Variants of a minibinder against a bacterial DUF4160 domain-containing protein

Target, DUF4160 domain-containing protein: MPVVFRYKGFRFLFYSNEGDPREPVHIHVLKDSVDAKFWLWPDVLVEYNDGFNARTLRELTEIIEQRREEITRVWDDFFGEGNQRSL

Starting binder: SEEDKGLSVDERRERHRAKRPPAIRFANEKIAAVEKASREKGLSVAEIKAAFEQFKVDVAEFFDENGFAGLPNLLKALLYMGQMRFFALALAAQ

Co-folded model of the target and the binder:
Amino acid sequence: MPVVFRYKGFRFLFYSNEGDPREPVHIHVLKDSVDAKFWLWPDVLVEYNDGFNARTLRELTEIIEQRREEITRVWDDFFGEGNQRSL
Amino acid sequence: SEEDKGLSVDERRERHRAKRPPAIRFANEKIAAVEKASREKGLSVAEIKAAFEQFKVDVAEFFDENGFAGLPNLLKALLYMGQMRFFALALAAQ
């Protein structure tokens, strides 16, 4: 389970089993056993949220937006999927 | 959606979780079929663009027919993934 980065006790990570079948680029955010999943493209959009309140979810969205290119690069490196999200 | 009427929050969550793998597989299969055709027969840019328009129709139909209306963000993400892969095919065909 690669942690991409940390922020204020949140872990931003990939689950290694989510590269086959190929999923759209996404990231999980985990804190205190609460999990949320965000697609990165075309916009940062919540797929599910298992317990973060709306203020937290908005803050997490903004952080993911700020680091979207970095997260995408790490995704490509980890899953070996070189050009599927270019541009 | 009509499919979600009368379901508890937990039942709706479980239904949505079960739907993601089949939807992702469907989109991948459609993309792979076009990638295979491009590799084996060679597709023109015009044919690849037409294939992308058909892909969008097919995925949207799959979502409607199989009760995936409650997963609009997955739909958007899958359409974008397809767009990028078809764009790569079109660049290679030029």

All structures and outcomes here are computed predictions, not laboratory measurements.

1. For lysine 30 to alanine with asparagine 73 to isoleucine, the predicted binding verdict is neutral, and the starting binder remains the parent. Neither residue at binder position 30 steadily engages the target. Asn73 rests against target Leu45 and hydrogen-bonds to the Val46 backbone. Ile73 cannot make that bond but adds contact with target Trp39, possibly an even trade.

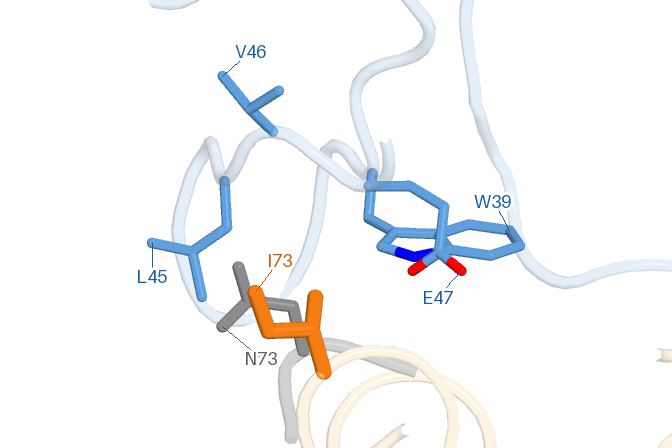
Asparagine 73 to isoleucine, with the old side chain gray, the new one orange, and target Trp39, Leu45, Val46 and Glu47 blue. Each close-up shows one of several predicted models, with close polar atoms joined by dashes; the discussion ignores those that don't recur across predictions.

2. Carrying tyrosine 80 to histidine, the binder is expected to attach about as firmly, and the parent stays. Both rings lie against target Trp41 and Pro42, suggesting that a smaller flat side chain covers this patch adequately.

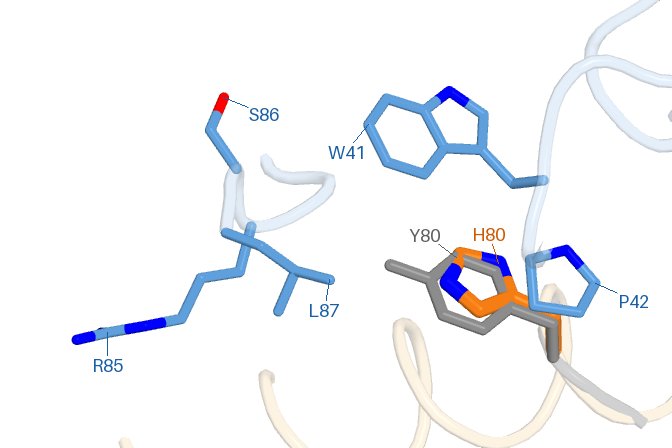
Tyrosine 80 to histidine, beside target Trp41 and Pro42.

3. The alanine 77 to leucine variant is predicted to bind far worse and is dropped. In the parent, the methyl group of Ala77, on helix 3, fits against target Pro24 and Trp39. The variant cannot be placed reliably on the target, plausibly because leucine needs more room than these rings leave.

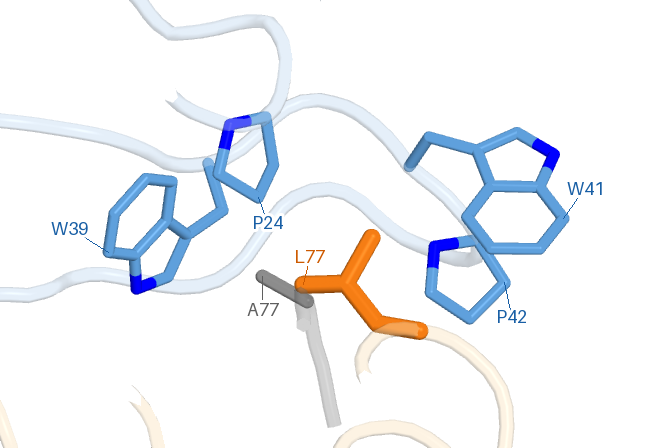
Alanine 77 to leucine, with target Pro24, Trp39, Trp41 and Pro42.

4. For leucine 78 to lysine, the computed verdict on binding is unfavorable, so leucine stays. Either side chain meets target Pro24, but lysine brings a charge toward a nonpolar ring, probably at a cost in lost hydration. Binder Asn28 also stops packing against target Arg22, although helix 1 gains contacts with target Asn17 and Asp35.

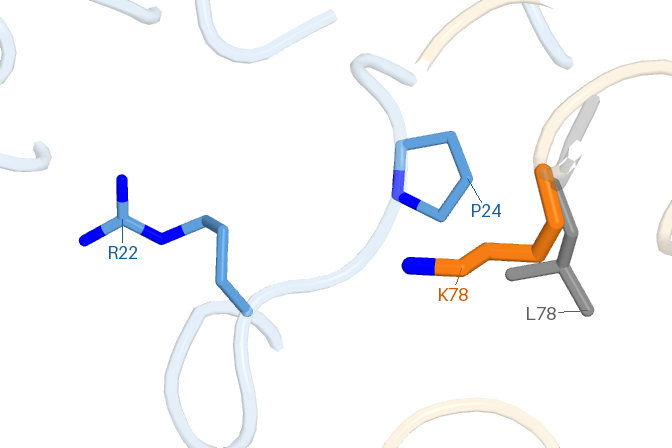
Leucine 78 to lysine, near target Arg22 and Pro24.

5. With methionine 84 to tyrosine, the binder is modelled to hold about as firmly, and the edit is not kept. Met84 only grazes target Gln84 and Ser86. Tyrosine hydrogen-bonds to the backbone of target Gly82 and lies along Asn83, Gln84 and Arg85. This stretch near the target's chain end may be too mobile to reward extra contact.

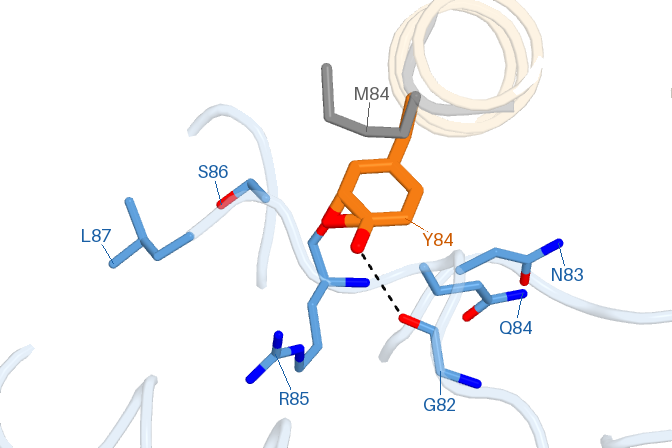
Methionine 84 to tyrosine, with target Gly82 through Leu87.

6. The variant with methionine 81 to threonine and arginine 85 to serine is predicted to bind far worse and is discarded. In the parent, Met81 covers target Arg22 and Pro24, while binder Arg85 leans on that same arginine despite their shared charge. The variant has no dependable modelled placement. Shortening both side chains may strip away too much packing, but neither edit can be blamed alone.

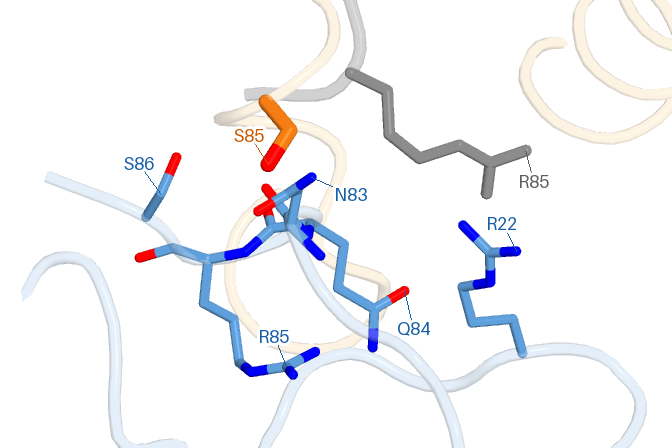
Arginine 85 to serine, superimposed on the parent's pose, with target Arg22 and Asn83 through Ser86.

7. Taking alanine 77 to isoleucine together with arginine 85 to glutamate, the predicted effect on binding is unfavorable, and neither is retained. Ile77 still meets target Pro24 and Trp39, but binder Leu74 loses its backbone hydrogen bond to target Glu47, perhaps because added bulk displaces the helix. Glu85 removes the like-charge pairing with target Arg22, yet hardly reaches it and forms no salt bridge. The two effects cannot be separated.

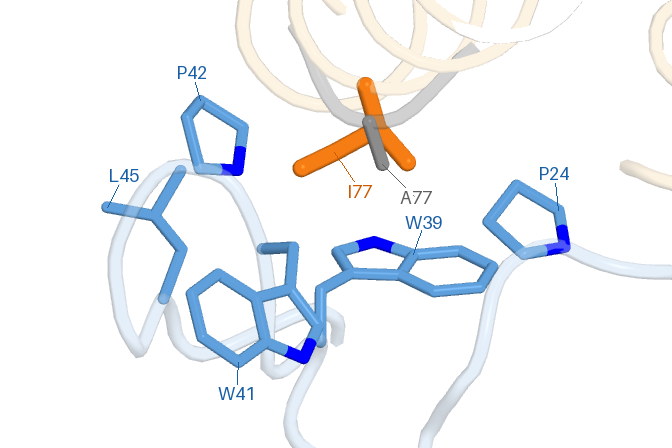
Alanine 77 to isoleucine, among target Pro24, Trp39, Trp41, Pro42 and Leu45.

8. Carrying tyrosine 80 to isoleucine, the binder is expected to attach far less firmly, so tyrosine remains. Ile80 touches target Trp41 and Pro42 as tyrosine does, so the contacts alone do not explain the loss. A side chain branched next to the backbone may fit these rings, or its own helix, less well.

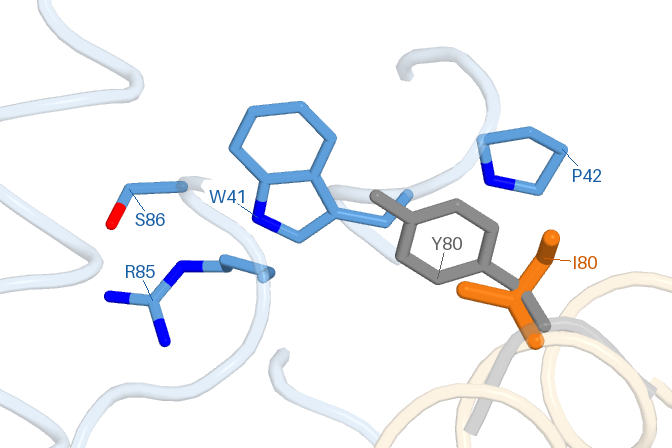
Tyrosine 80 to isoleucine, beside target Trp41 and Pro42.

9. The variant with arginine 20 to glutamate and phenylalanine 87 to tryptophan is predicted to bind about the same and is not adopted. Reversing the charge at binder position 20 exchanges a salt bridge to target Glu47 for one to Lys37, near the target's like-charged Glu23. Trp87 reaches target Leu87, where phenylalanine has no lasting partner, while binder Ile24 loses target Pro21. Gains and losses may cancel.

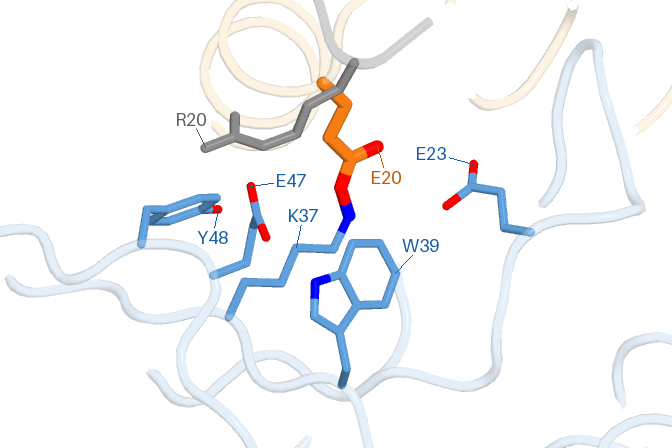
Arginine 20 to glutamate, with target Glu23, Lys37 and Glu47.

10. For asparagine 28 to tyrosine with asparagine 73 to phenylalanine, the computed binding verdict is strongly unfavorable, and the parent stands. Its Asn28 and Asn73 hydrogen-bond to the target backbone at Arg22 and Val46, respectively. No trustworthy arrangement emerges for the variant. Bulky rings could break those bonds and crowd the interface, though either edit might be responsible, and variant 1 tolerates losing Asn73.

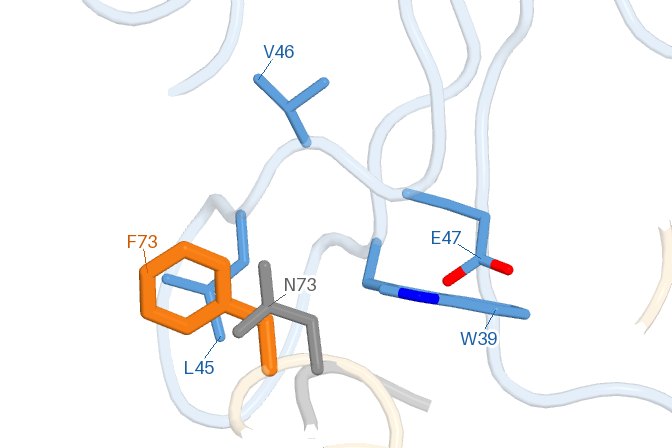
Asparagine 73 to phenylalanine, with target Trp39, Leu45, Val46 and Glu47.

11. With leucine 71 to tyrosine, the binder is predicted to attach far more firmly, and this variant becomes the parent. Both residues, in a binder loop ahead of helix 3, merely brush target Glu47, so local contacts do not account for the gain. On helix 1, Arg13 gains a hydrogen bond to target Asn17 and a salt bridge to target Glu18, which binder Arg17 now also touches. The effect may be indirect, although the same Arg13 contacts appear without improvement in variants 1 and 7.

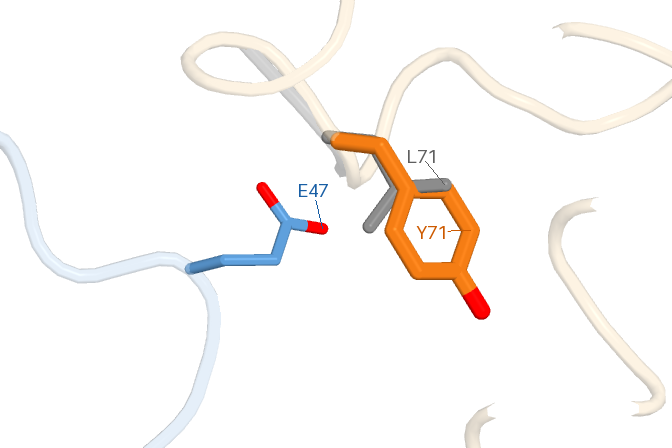
Leucine 71 to tyrosine, near target Glu47.

12. The variant with aspartate 4 to tyrosine and phenylalanine 87 to arginine is modelled to bind about as well as the new parent, which stays. Tyr4 removes a negative charge from a binder loop near target Asp50 but makes only glancing contact, and neither residue at binder position 87 has a steady partner. Any repulsion relieved is probably weak.

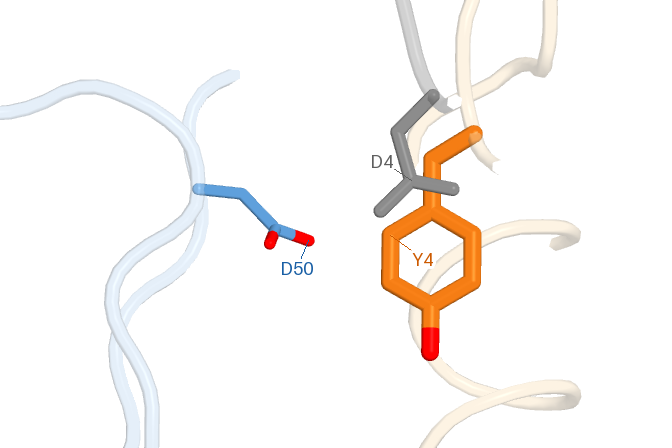
Aspartate 4 to tyrosine, near target Asp50.

13. For proline 21 to leucine with phenylalanine 87 to arginine, the predicted binding verdict is favorable, and both edits join the parent. Unlike the proline it replaces, binder Leu21 settles against the target's Pro21, while Arg87 stays disengaged. Binder His16, Arg17 and Met81 add contacts with target Asp50, Asp20 and Glu23, respectively. Removing a proline may steady helix 1, and variant 12 suggests Arg87 contributes little, but neither edit is tested alone.

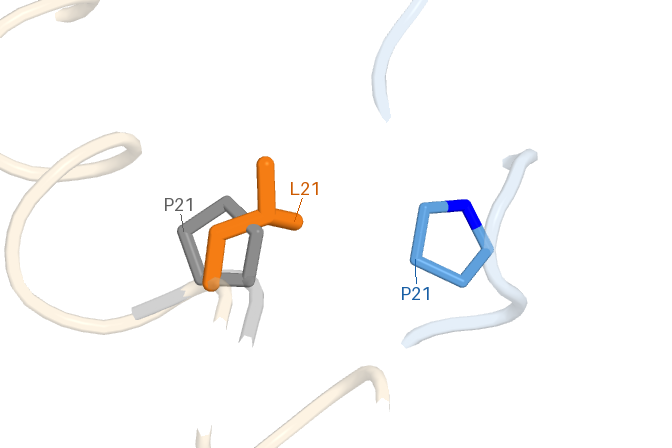
Binder proline 21 to leucine, beside target Pro21.

14. Carrying tyrosine 80 to methionine, the binder is expected to attach with about equal firmness, and the parent is unchanged. Met80 preserves the contacts with target Trp41 and Pro42. A ring therefore seems unnecessary, and flexible, unbranched methionine may adapt where isoleucine cannot.

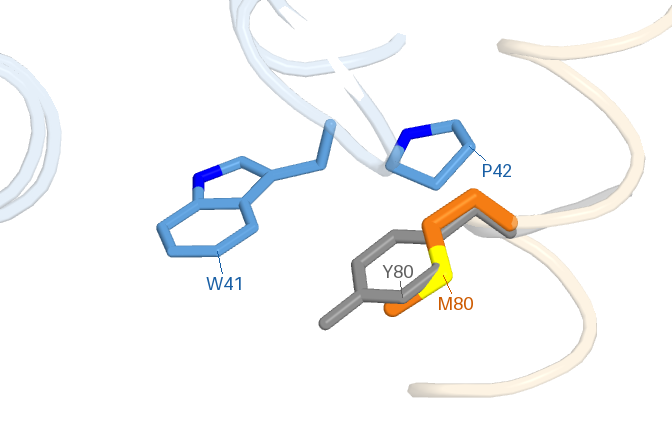
Tyrosine 80 to methionine, beside target Trp41 and Pro42.

15. The variant with glutamate 14 to serine and methionine 81 to lysine is predicted to bind about the same and is set aside. Ser14 gives up a hydrogen bond to target Asn17. Lys81 trades methionine's packing against target Arg22, Glu23 and Pro24 for a hydrogen bond to the Arg22 backbone, which may compensate.

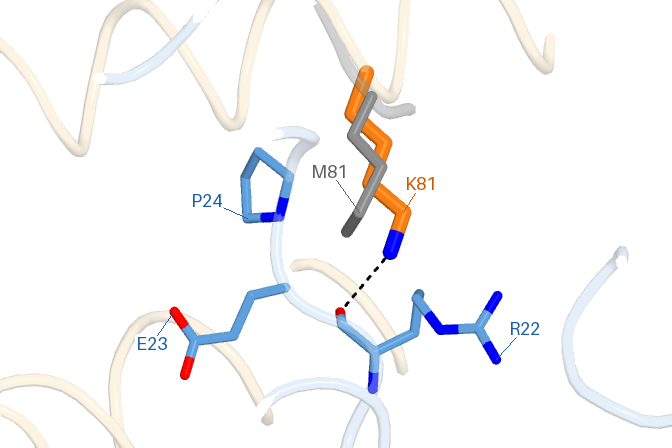
Methionine 81 to lysine, with target Arg22, Glu23 and Pro24.

16. For glutamate 14 to lysine with leucine 21 to glycine, the computed binding verdict is neutral, and neither is carried forward. The edited positions lose their contacts with target Asn17 and Pro21. Binder His16 stops packing against target Asp50, and binder Arg17 swaps a hydrogen bond to the target's Asp20 backbone for a salt bridge to Glu18. This tolerance hints that variant 13 owes more to losing proline than to gaining leucine.

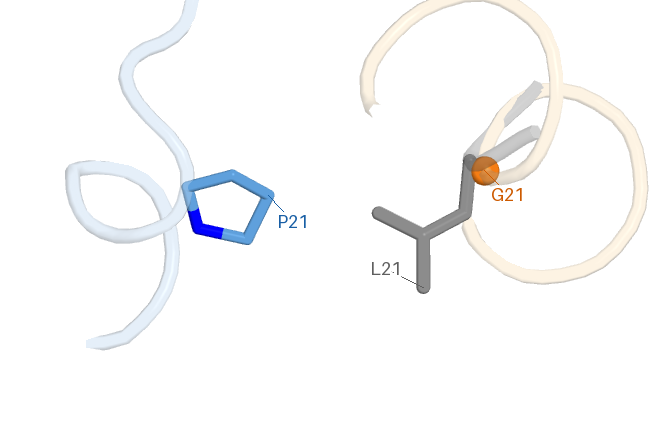
Leucine 21 to glycine, beside target Pro21.

The best design overall is variant 13, which is predicted to bind far better than the start, with a confidently modelled interface. It carries proline 21 to leucine, leucine 71 to tyrosine and phenylalanine 87 to arginine.

Final binder: SEEDKGLSVDERRERHRAKRLPAIRFANEKIAAVEKASREKGLSVAEIKAAFEQFKVDVAEFFDENGFAGYPNLLKALLYMGQMRFRALALAAQ

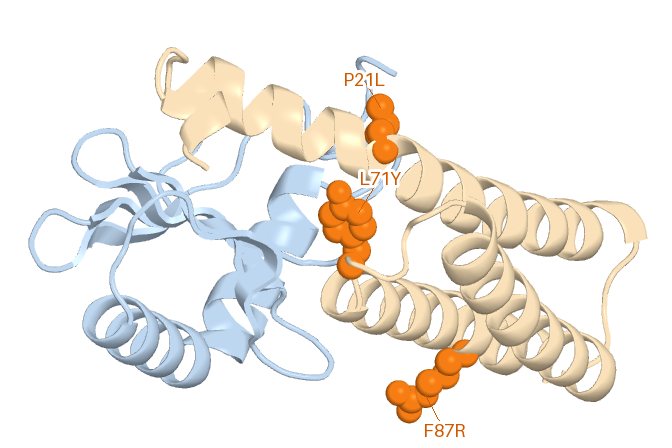
The final complex, with the target pale blue, the binder pale orange and side chains that differ from the start as orange spheres.

Against this target, the predictions favor a binder whose helix 3 fits closely over target Pro24, Trp39, Trp41 and Pro42. That means small alanine at position 77, nonpolar leucine at 78, and tyrosine, histidine or methionine at 80. Long side chains at 81 (methionine or lysine) and 85 (arginine) reach the target loop around Arg22. Binder Asn28 and Asn73 bond to the target backbone, although isoleucine appears acceptable at 73.

Tyrosine at binder position 71 gives the clearest predicted gain despite little direct contact, and avoiding proline at 21 probably helps. In the final model, helix 1 pairs Arg12, Arg17 and Arg20 with target Asp50, Glu23 and Glu47, though glutamate at 20 can find another partner. The predictions disfavor leucine at 77, lysine at 78 and isoleucine at 80. They also disfavor, as pairs, isoleucine at 77 with glutamate at 85, short polar residues at 81 and 85, and aromatic rings at 28 and 73.